The target is a bacterial DUF3883 domain-containing protein.

Target sequence: MSKRPEITKMLSLSIRRHINQRNDPRIYWAAEVTFDYGTSNAIRVDFMRFKPVNNTISGIEKGDFYCYEVKSSVEDFHSKNGHNFIGDFNYYVMTENVYRQVKNEIPYKVGVYVPGQKNCRGDWYELRSVKKAARKDRKRSVSEMLLMMFRSAAREIV

Starting minibinder sequence: MRRLKALLRKQLKITKDKRIRSFIKLLLIVLDYIESNGDDDDDDDSDRRAIAIVDEEIEAQLAQ

Backbone model:
């Protein structure tokens, strides 16, 4: 029974690689993005990815936000945190063992990634989709999503 | 807000990281669009709060 920060670290490294494997500058992403900051209703999204259709305003407005929540254990999955699926497509990232235990509790529209093949040079795995996400009507504006993503991305450099 | 755009342009001159530079350029496109479409009262309270939060953080970074 692993309850370790090591599982969280492995899943987090795996999703960071999955989001932008080729360092494509057209892929915008950030970790630990906070919304409603400074209020009692603040939420945090573990990883967010944005891919515009193109870099025109129309292409940006039509772009999709992908949100990912890492769940390192069944206990973590059953906690109240990490279930705020605010993107156009939303996913859990968990081990296959956890997935098998919680499979029937996953909301219809939420997808799931689990580790597949291990990368031979690192402590991360290629992620495998075991449940597809369905598009959800995003309530937050493109500008709010991008601004809060940028806040988090910019802080990683400092 | 015009101040955030000015702060982002200053940050763009300083930042060498390609990912962050690309992100700043994307944000400037969005902010220019919002500004040119005026002050409609569509659901923009969250936008205003997000703008203010980012404005304060970039200003603090540039003051270092």
């Amino acid at each position: 029974m692993s309850k370790r920060p090591e599982i969280t670290k492995m899943l987090s490294l795996s999703i960071r690689r999955h989001i932008n494997q080729r360092n494509d500058p057209r892929i915008y992403w950030a970790a630990e993005v906070t919304f409603d900051y400074g209020t009692s209703n603040a939420i945090r999204v573990d990883f967010m990815r944005f891919k515009p259709v193109n870099n025109t305003i129309s292409g940006i407005e039509k772009g999709d936000f992908y949100c990912y929540e890492v769940k390192s254990s069944v206990e973590d999955f059953h906690s109240k945190n990490g279930h705020n699926f605010i993107g156009d497509f939303n996913y859990y990232v968990m081990t296959e063992n956890v997935y098998r235990q919680v499979k029937n509790e996953i909301p219809y529209k939420v997808g799931v990634y689990v580790p597949g093949q291990k990368n031979c040079r690192g402590d991360w795995y290629e992620l495998r989709s075991v449940k597809k996400a369905a598009r959800k009507d995003r309530k937050r504006s493109v500008s709010e999503m991008l601004l809060m993503m940028f806040r988090s991305a910019a802080r990683e450099i400092v | 807000m015009r101040r955030l755009k000015a702060l982002l342009r200053k940050q763009l001159k300083i930042t060498k990281d390609k990912r962050i530079r690309s992100f700043i350029k994307l944000l400037l496109i969005v902010l220019d669009y919002i500004e040119s479409n005026g002050d409609d009262d569509d659901d923009d309270d969250s936008d205003r709060r997000a703008i203010a939060i980012v404005d304060e953080e970039i200003e603090a970074q540039l003051a270092q």

All structures and effects on binding described here are computed predictions, not measurements.

The first step changes Phe23 to Leu and Leu26 to Glu, both in binder helix 2. In this binder, the swaps are predicted to reduce binding sharply. In the parent, meaning the best design so far, Phe23 lies against target Tyr28, Met149, Phe150 and Ala153, and Leu26 against target Tyr28, Phe50, Ile60 and Leu146. The variant cannot be placed reliably, possibly because burying a carboxylate in such nonpolar surroundings is costly.

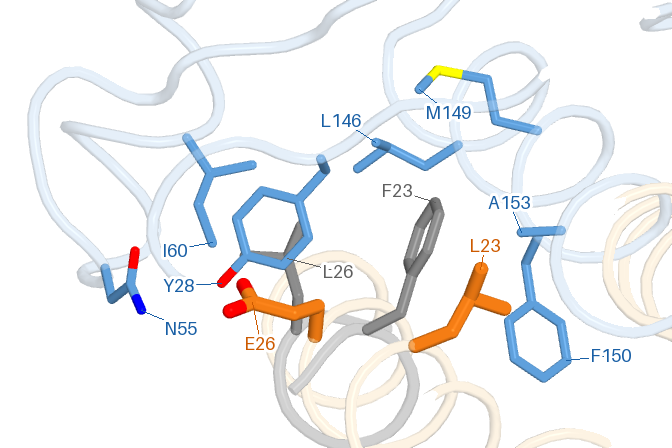
Phe23 to Leu and Leu26 to Glu are overlaid on the parent's pose near target Tyr28, Ile60 and Phe150, with old side chains gray, new ones orange and target residues blue. Only one of the repeated predictions is pictured each time, with dashes for its possible hydrogen bonds; some don't hold up in repeat predictions, and the text doesn't count them.

Given Arg19 to Gln, Phe23 to Met and Ile29 to Thr in helix 2, binding is expected to be greatly diminished. Binder Arg19 forms a salt bridge with target Glu156 and a hydrogen bond to the backbone of target Trp29; the shorter, neutral Gln keeps neither, which may explain the loss. Met23 retains most of the old ring's partners, and Thr29 meets target Ile57 as well as Ile60. The starting design remains the parent.

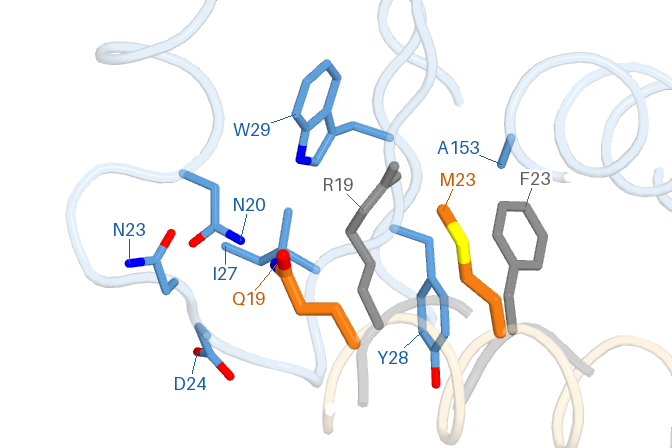
Phe23 to Met and Arg19 to Gln are shown with target Tyr28, Trp29 and Ala153.

Comparing Gln11 to Trp, Ser46 to Gly and Asp47 to Ala with the parent, the predicted advantage goes to the variant. In helix 1, Gln11 has no stable partner, whereas Trp reaches target Phe150 and Ala154, plausibly burying more nonpolar surface. In helix 3, position 46 stays marginal and Ala47 gives up hydrogen bonds to target Ser141 and Ser143, while binder Asp44 picks up one to Ser141. No swap is isolated, and all three are carried forward.

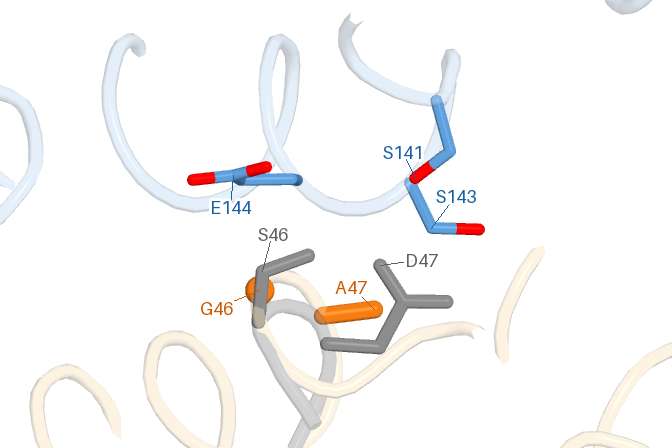
Asp47 to Ala and Ser46 to Gly are shown with target Ser141, Ser143 and Glu144.

Once Val30 to Thr, Ala47 to Pro and Val54 to Ile are made, the binder is predicted to grip the target far more loosely than the parent does. Thr30 trades target Ile60 for Leu146, and Ile54 trades target Phe150 for Arg151. Pro47 settles against target Glu144, and binder Asp44 loses its hydrogen bond. Poorer nonpolar packing or a proline-induced shift early in helix 3 could be responsible.

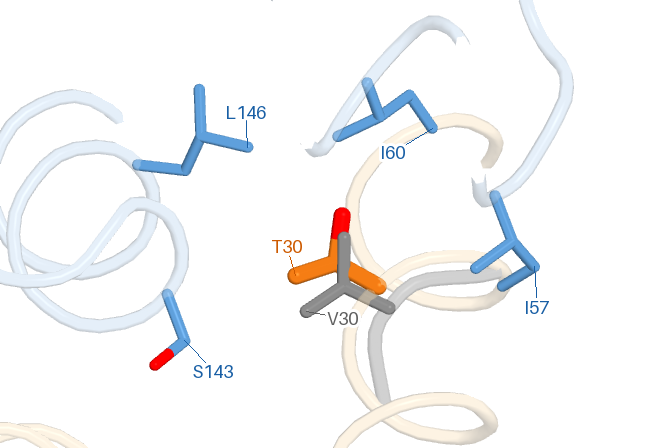
Val30 to Thr is shown with target Ile60, Ser143 and Leu146.

In this binder, Phe23 to Gly together with Gln61 to Met boosts predicted binding. Without the ring, position 23 only grazes target Tyr28 and Phe150. Near the end of helix 3, Met61 replaces a hydrogen bond to the backbone of target Ala154 with packing against Ala154, Arg155 and Val158. Binder Trp11 and Arg19 also gain target Val158 and Ile157, respectively. Better coverage of this end of the target helix may outweigh the lost ring, and the variant becomes the parent.

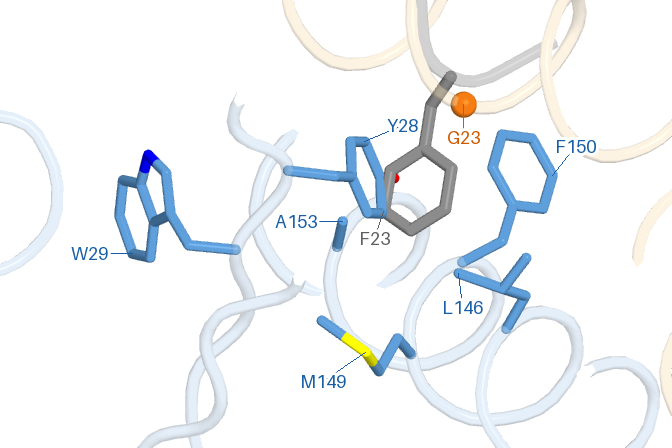
Phe23 to Gly is shown with target Tyr28, Met149, Phe150 and Ala153.

With Ser22 to Arg and Met61 to Ile, much weaker binding is expected. The small Ser22 rests on target Tyr28, but Arg finds no lasting partner. Ile61, branched and shorter than Met, lets go of target Ala154, Arg155 and Val158. The recently gained contacts of binder Trp11 and Arg19 also vanish, suggesting a looser hold on the target's C-terminal end.

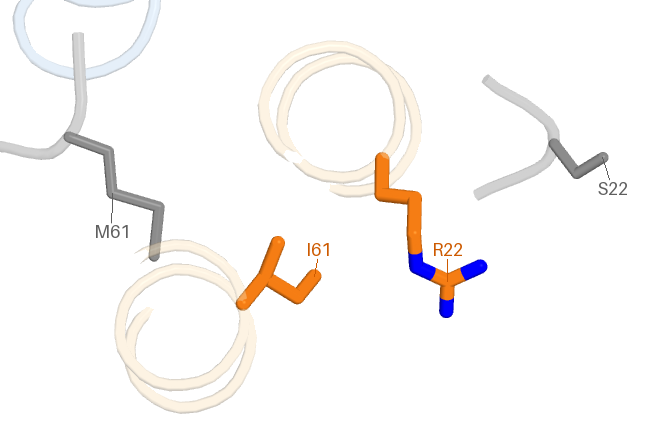
Met61 to Ile and Ser22 to Arg are shown with the old binder laid onto the new pose.

The next step sets Ser22 to Met, Ile34 to Ala and Val54 to Tyr against the parent, and the prediction strongly favors the parent. Met22 extends along target Pro25 to Tyr28, while position 34 loses only a marginal contact. Tyr54 keeps target Leu147 and adds Phe150, Arg151 and backbone hydrogen bonds. However, binder Trp11, Ala50 and Ile58 each lose a contact, so the added bulk may displace neighboring packing.

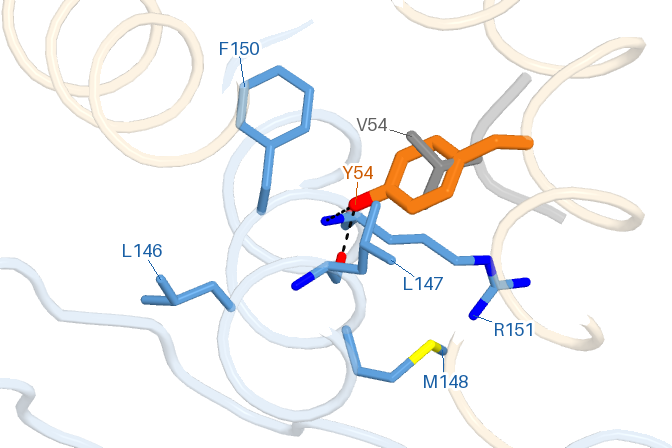
Val54 to Tyr is shown with target Leu147, Phe150 and Arg151.

After Asp17 to His and Val30 to Leu, the modelled grip is looser than the parent's. Loop position 17 touches target Ile157 either way. Leu30 adds target Val142 to Ser143, but binder Met61 parts from target Ala154 and Arg155. A larger residue at one end of the interface may unsettle the other.

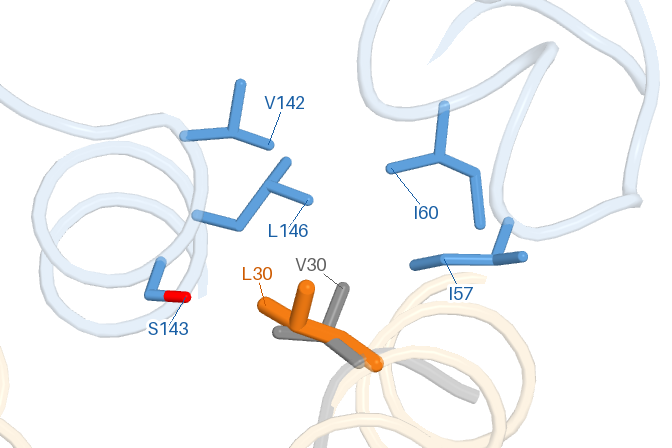
Val30 to Leu is shown with target Ile60, Val142 and Ser143.

In this binder, Asp17 to His with Lys25 to Glu greatly reduces computed binding. His17 again keeps target Ile157, and position 25 in helix 2 has no persistent partner before or after. Binder Ile51 loses target Leu147, but the contacts do not explain so large an effect.

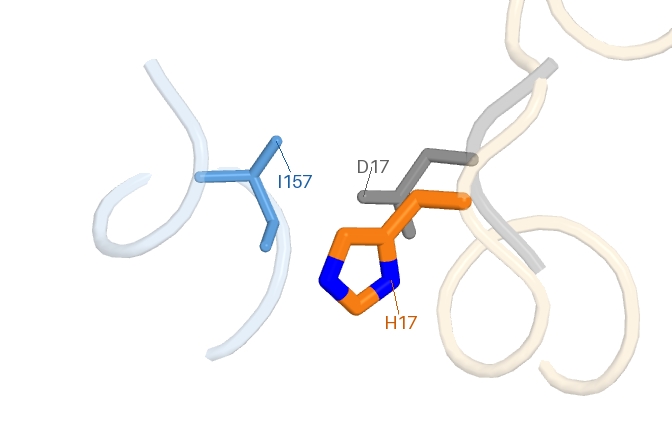
Asp17 to His is shown with target Ile157.

Given Ile20 to Val and Ile29 to Met in helix 2, binding is expected to fall steeply. Ile20 spans target Phe150, Ala154 and Ile157, whereas Val, one carbon smaller, reaches only Ile157. Met29 keeps target Ile57 but loses Ile60. Both swaps preserve nonpolar character, which suggests that reach and shape also matter.

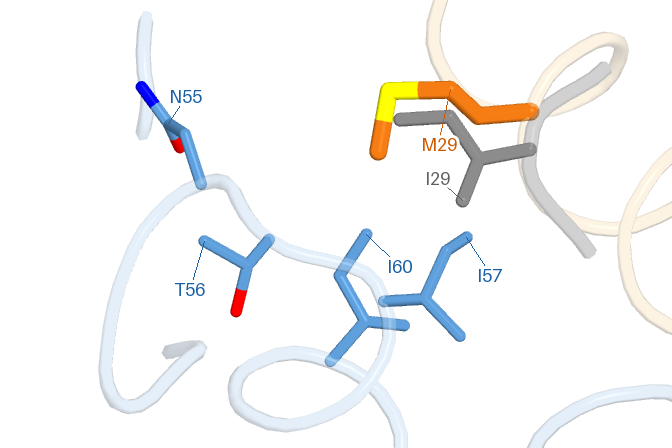
Ile29 to Met is shown with target Asn55, Ile57 and Ile60.

When Arg19 to Gln and Asp44 to Glu are weighed against the parent, the parent has a large predicted advantage. Gln19 touches target Tyr28 and Trp29 and bonds to the latter's backbone, but cannot form the salt bridge with target Glu156. In the binder loop, the longer Glu44 loses the hydrogen bond to target Ser141. Either polar link could matter.

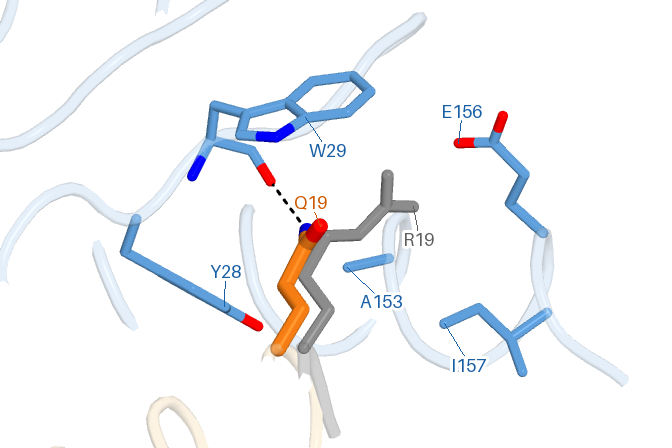
Arg19 to Gln is shown with target Tyr28, Trp29 and Glu156.

Once Leu26 to Glu and Ile53 to Val are made, the binder is expected to hold the target far more loosely. In the parent, Leu26 sits among target Tyr28, Phe50 and Ile60, and Ile53 in helix 3 meets target Tyr37. As with the earlier Glu26 variant, no dependable pose emerges, consistent with a patch that disfavors charge.

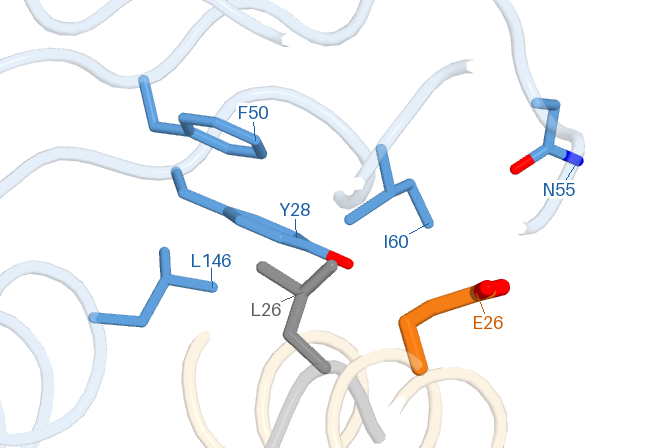
Leu26 to Glu is shown with target Tyr28, Phe50 and Ile60.

In this binder, Val30 to His plus Glu57 to Met is predicted to weaken binding severely. Val30 normally fits against target Ser143, and Glu57 in helix 3 pairs with target Arg151. The variant's placement is uncertain, but His may crowd the first site, and neutral Met cannot supply the salt bridge at the second.

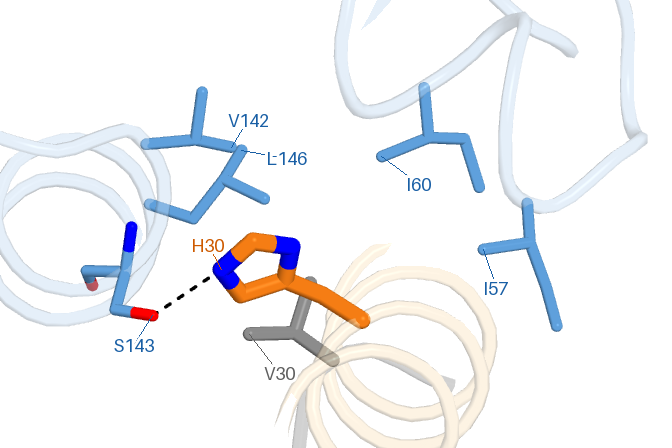
Val30 to His is shown with target Ile60, Ser143 and Leu146.

Given Leu4 to Ala and Leu26 to Met, expected binding is much diminished. Leu4 in helix 1 only brushes target Leu147, whereas Leu26 occupies the target's Tyr28, Phe50 and Ile60 patch. Flexible Met may fill it less well, or Ala4 may weaken the binder's own fold; without a trustworthy pose, the cause stays open.

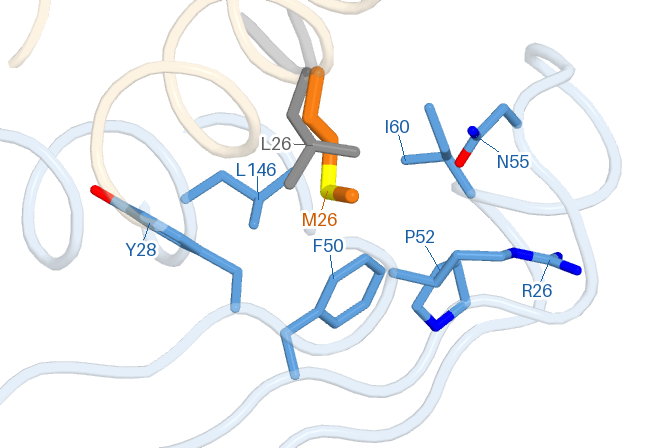
Leu26 to Met is shown with target Tyr28, Phe50 and Ile60.

For Leu8 to Tyr and Ile24 to Phe versus the parent, the computed advantage lies heavily with the parent. The original residues converge on target Phe150 from helices 1 and 2. The variant has no well-defined placement, perhaps because two larger rings cannot share that space.

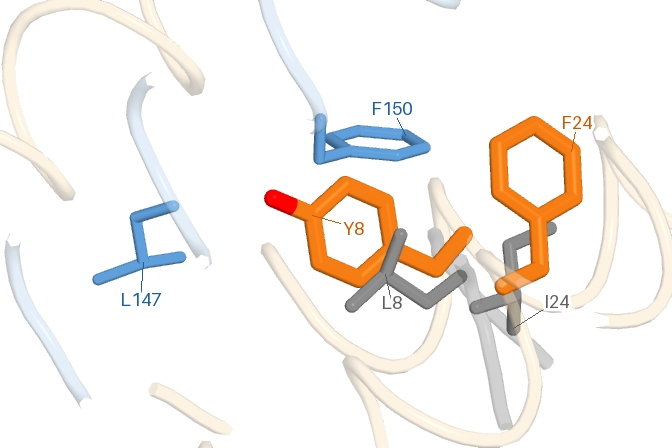
Leu8 to Tyr and Ile24 to Phe are shown with target Leu147 and Phe150.

With Arg19 to Val and Glu57 to Asp in place, the predicted grip is far looser than the parent's. Val19 contacts target Tyr28 and Trp29 but forfeits Ala153, Ile157 and the Glu156 salt bridge. Asp57 keeps the salt bridge to target Arg151 without the accompanying packing. Both positions may need a long side chain as well as a charge.

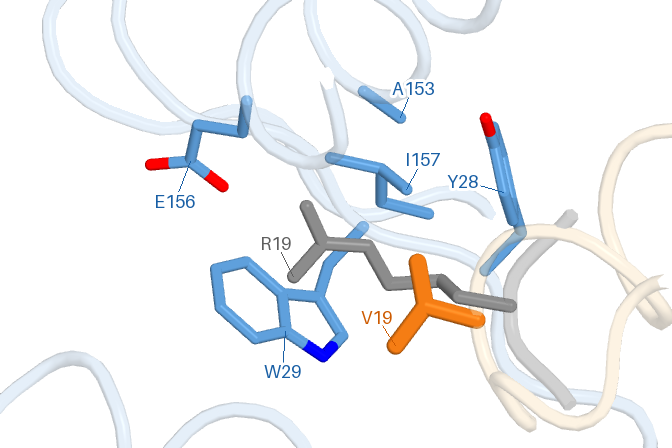
Arg19 to Val is shown with target Trp29, Glu156 and Ile157.

In this binder, Gly23 to Ser, Leu27 to Gln and Tyr33 to Arg in helix 2 sharply reduce modelled binding. The parent's Leu27 nestles among target Leu146, Leu147 and Phe150, and its Tyr33 lies on target Ile57 and Glu61. The variant cannot be positioned with confidence; a polar amide in that nonpolar cluster is a plausible cause.

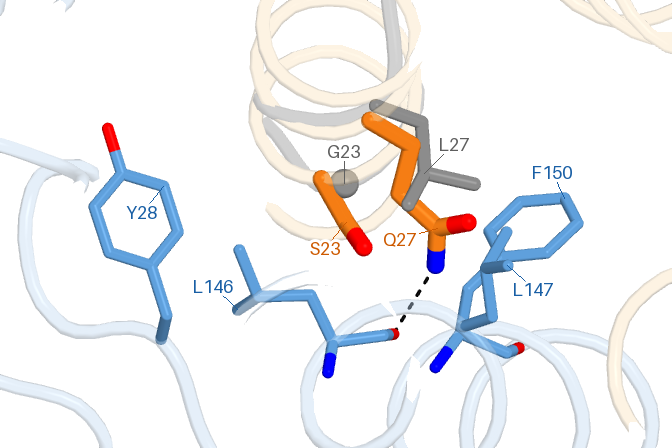
Leu27 to Gln and Gly23 to Ser are shown with target Tyr28, Leu146, Leu147 and Phe150.

The best design comes from the fifth step and carries Gln11 to Trp, Phe23 to Gly, Ser46 to Gly, Asp47 to Ala and Gln61 to Met. It has a confidently modelled interface and is predicted to bind far better than the start.

Final sequence: MRRLKALLRKWLKITKDKRIRSGIKLLLIVLDYIESNGDDDDDDDGARRAIAIVDEEIEAMLAQ

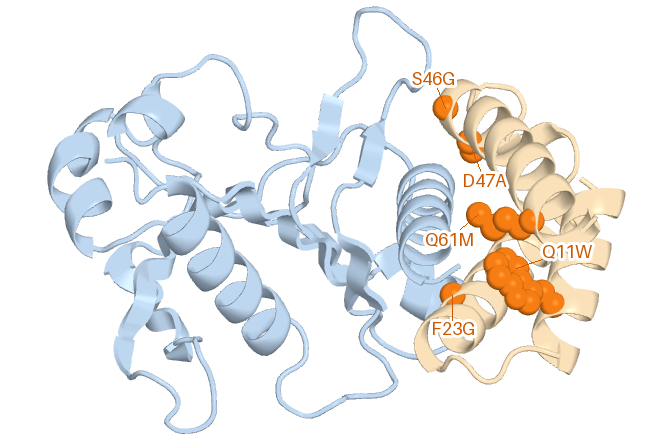
The whole final complex is shown with the target pale blue, the binder pale orange and side chains that differ from the start as orange spheres.

Because every step combines swaps, preferences at single positions are inferences. The predictions favor close nonpolar coverage of the target's C-terminal helix: binder Leu8, Trp11, Ile20, Ile24, Leu27 and Ile58 around target Phe150, binder Val54 on target Leu147, and a long, flexible Met61 reaching target Ala154, Arg155 and Val158. Beside this, they favor branched aliphatic residues, binder Leu26 and Ile29, on the patch around target Ile60. Long charged side chains suit binder positions 19 and 57, with Arg facing target Glu156 and Glu facing target Arg151, while binder Asp44 bonds to target Ser141. Binder position 23 can do without its ring. The predictions disfavor charged or polar residues at binder positions 26 and 27, extra bulk at 8, 22, 24, 30 and 54, and shorter side chains at 19, 20, 57 and 61.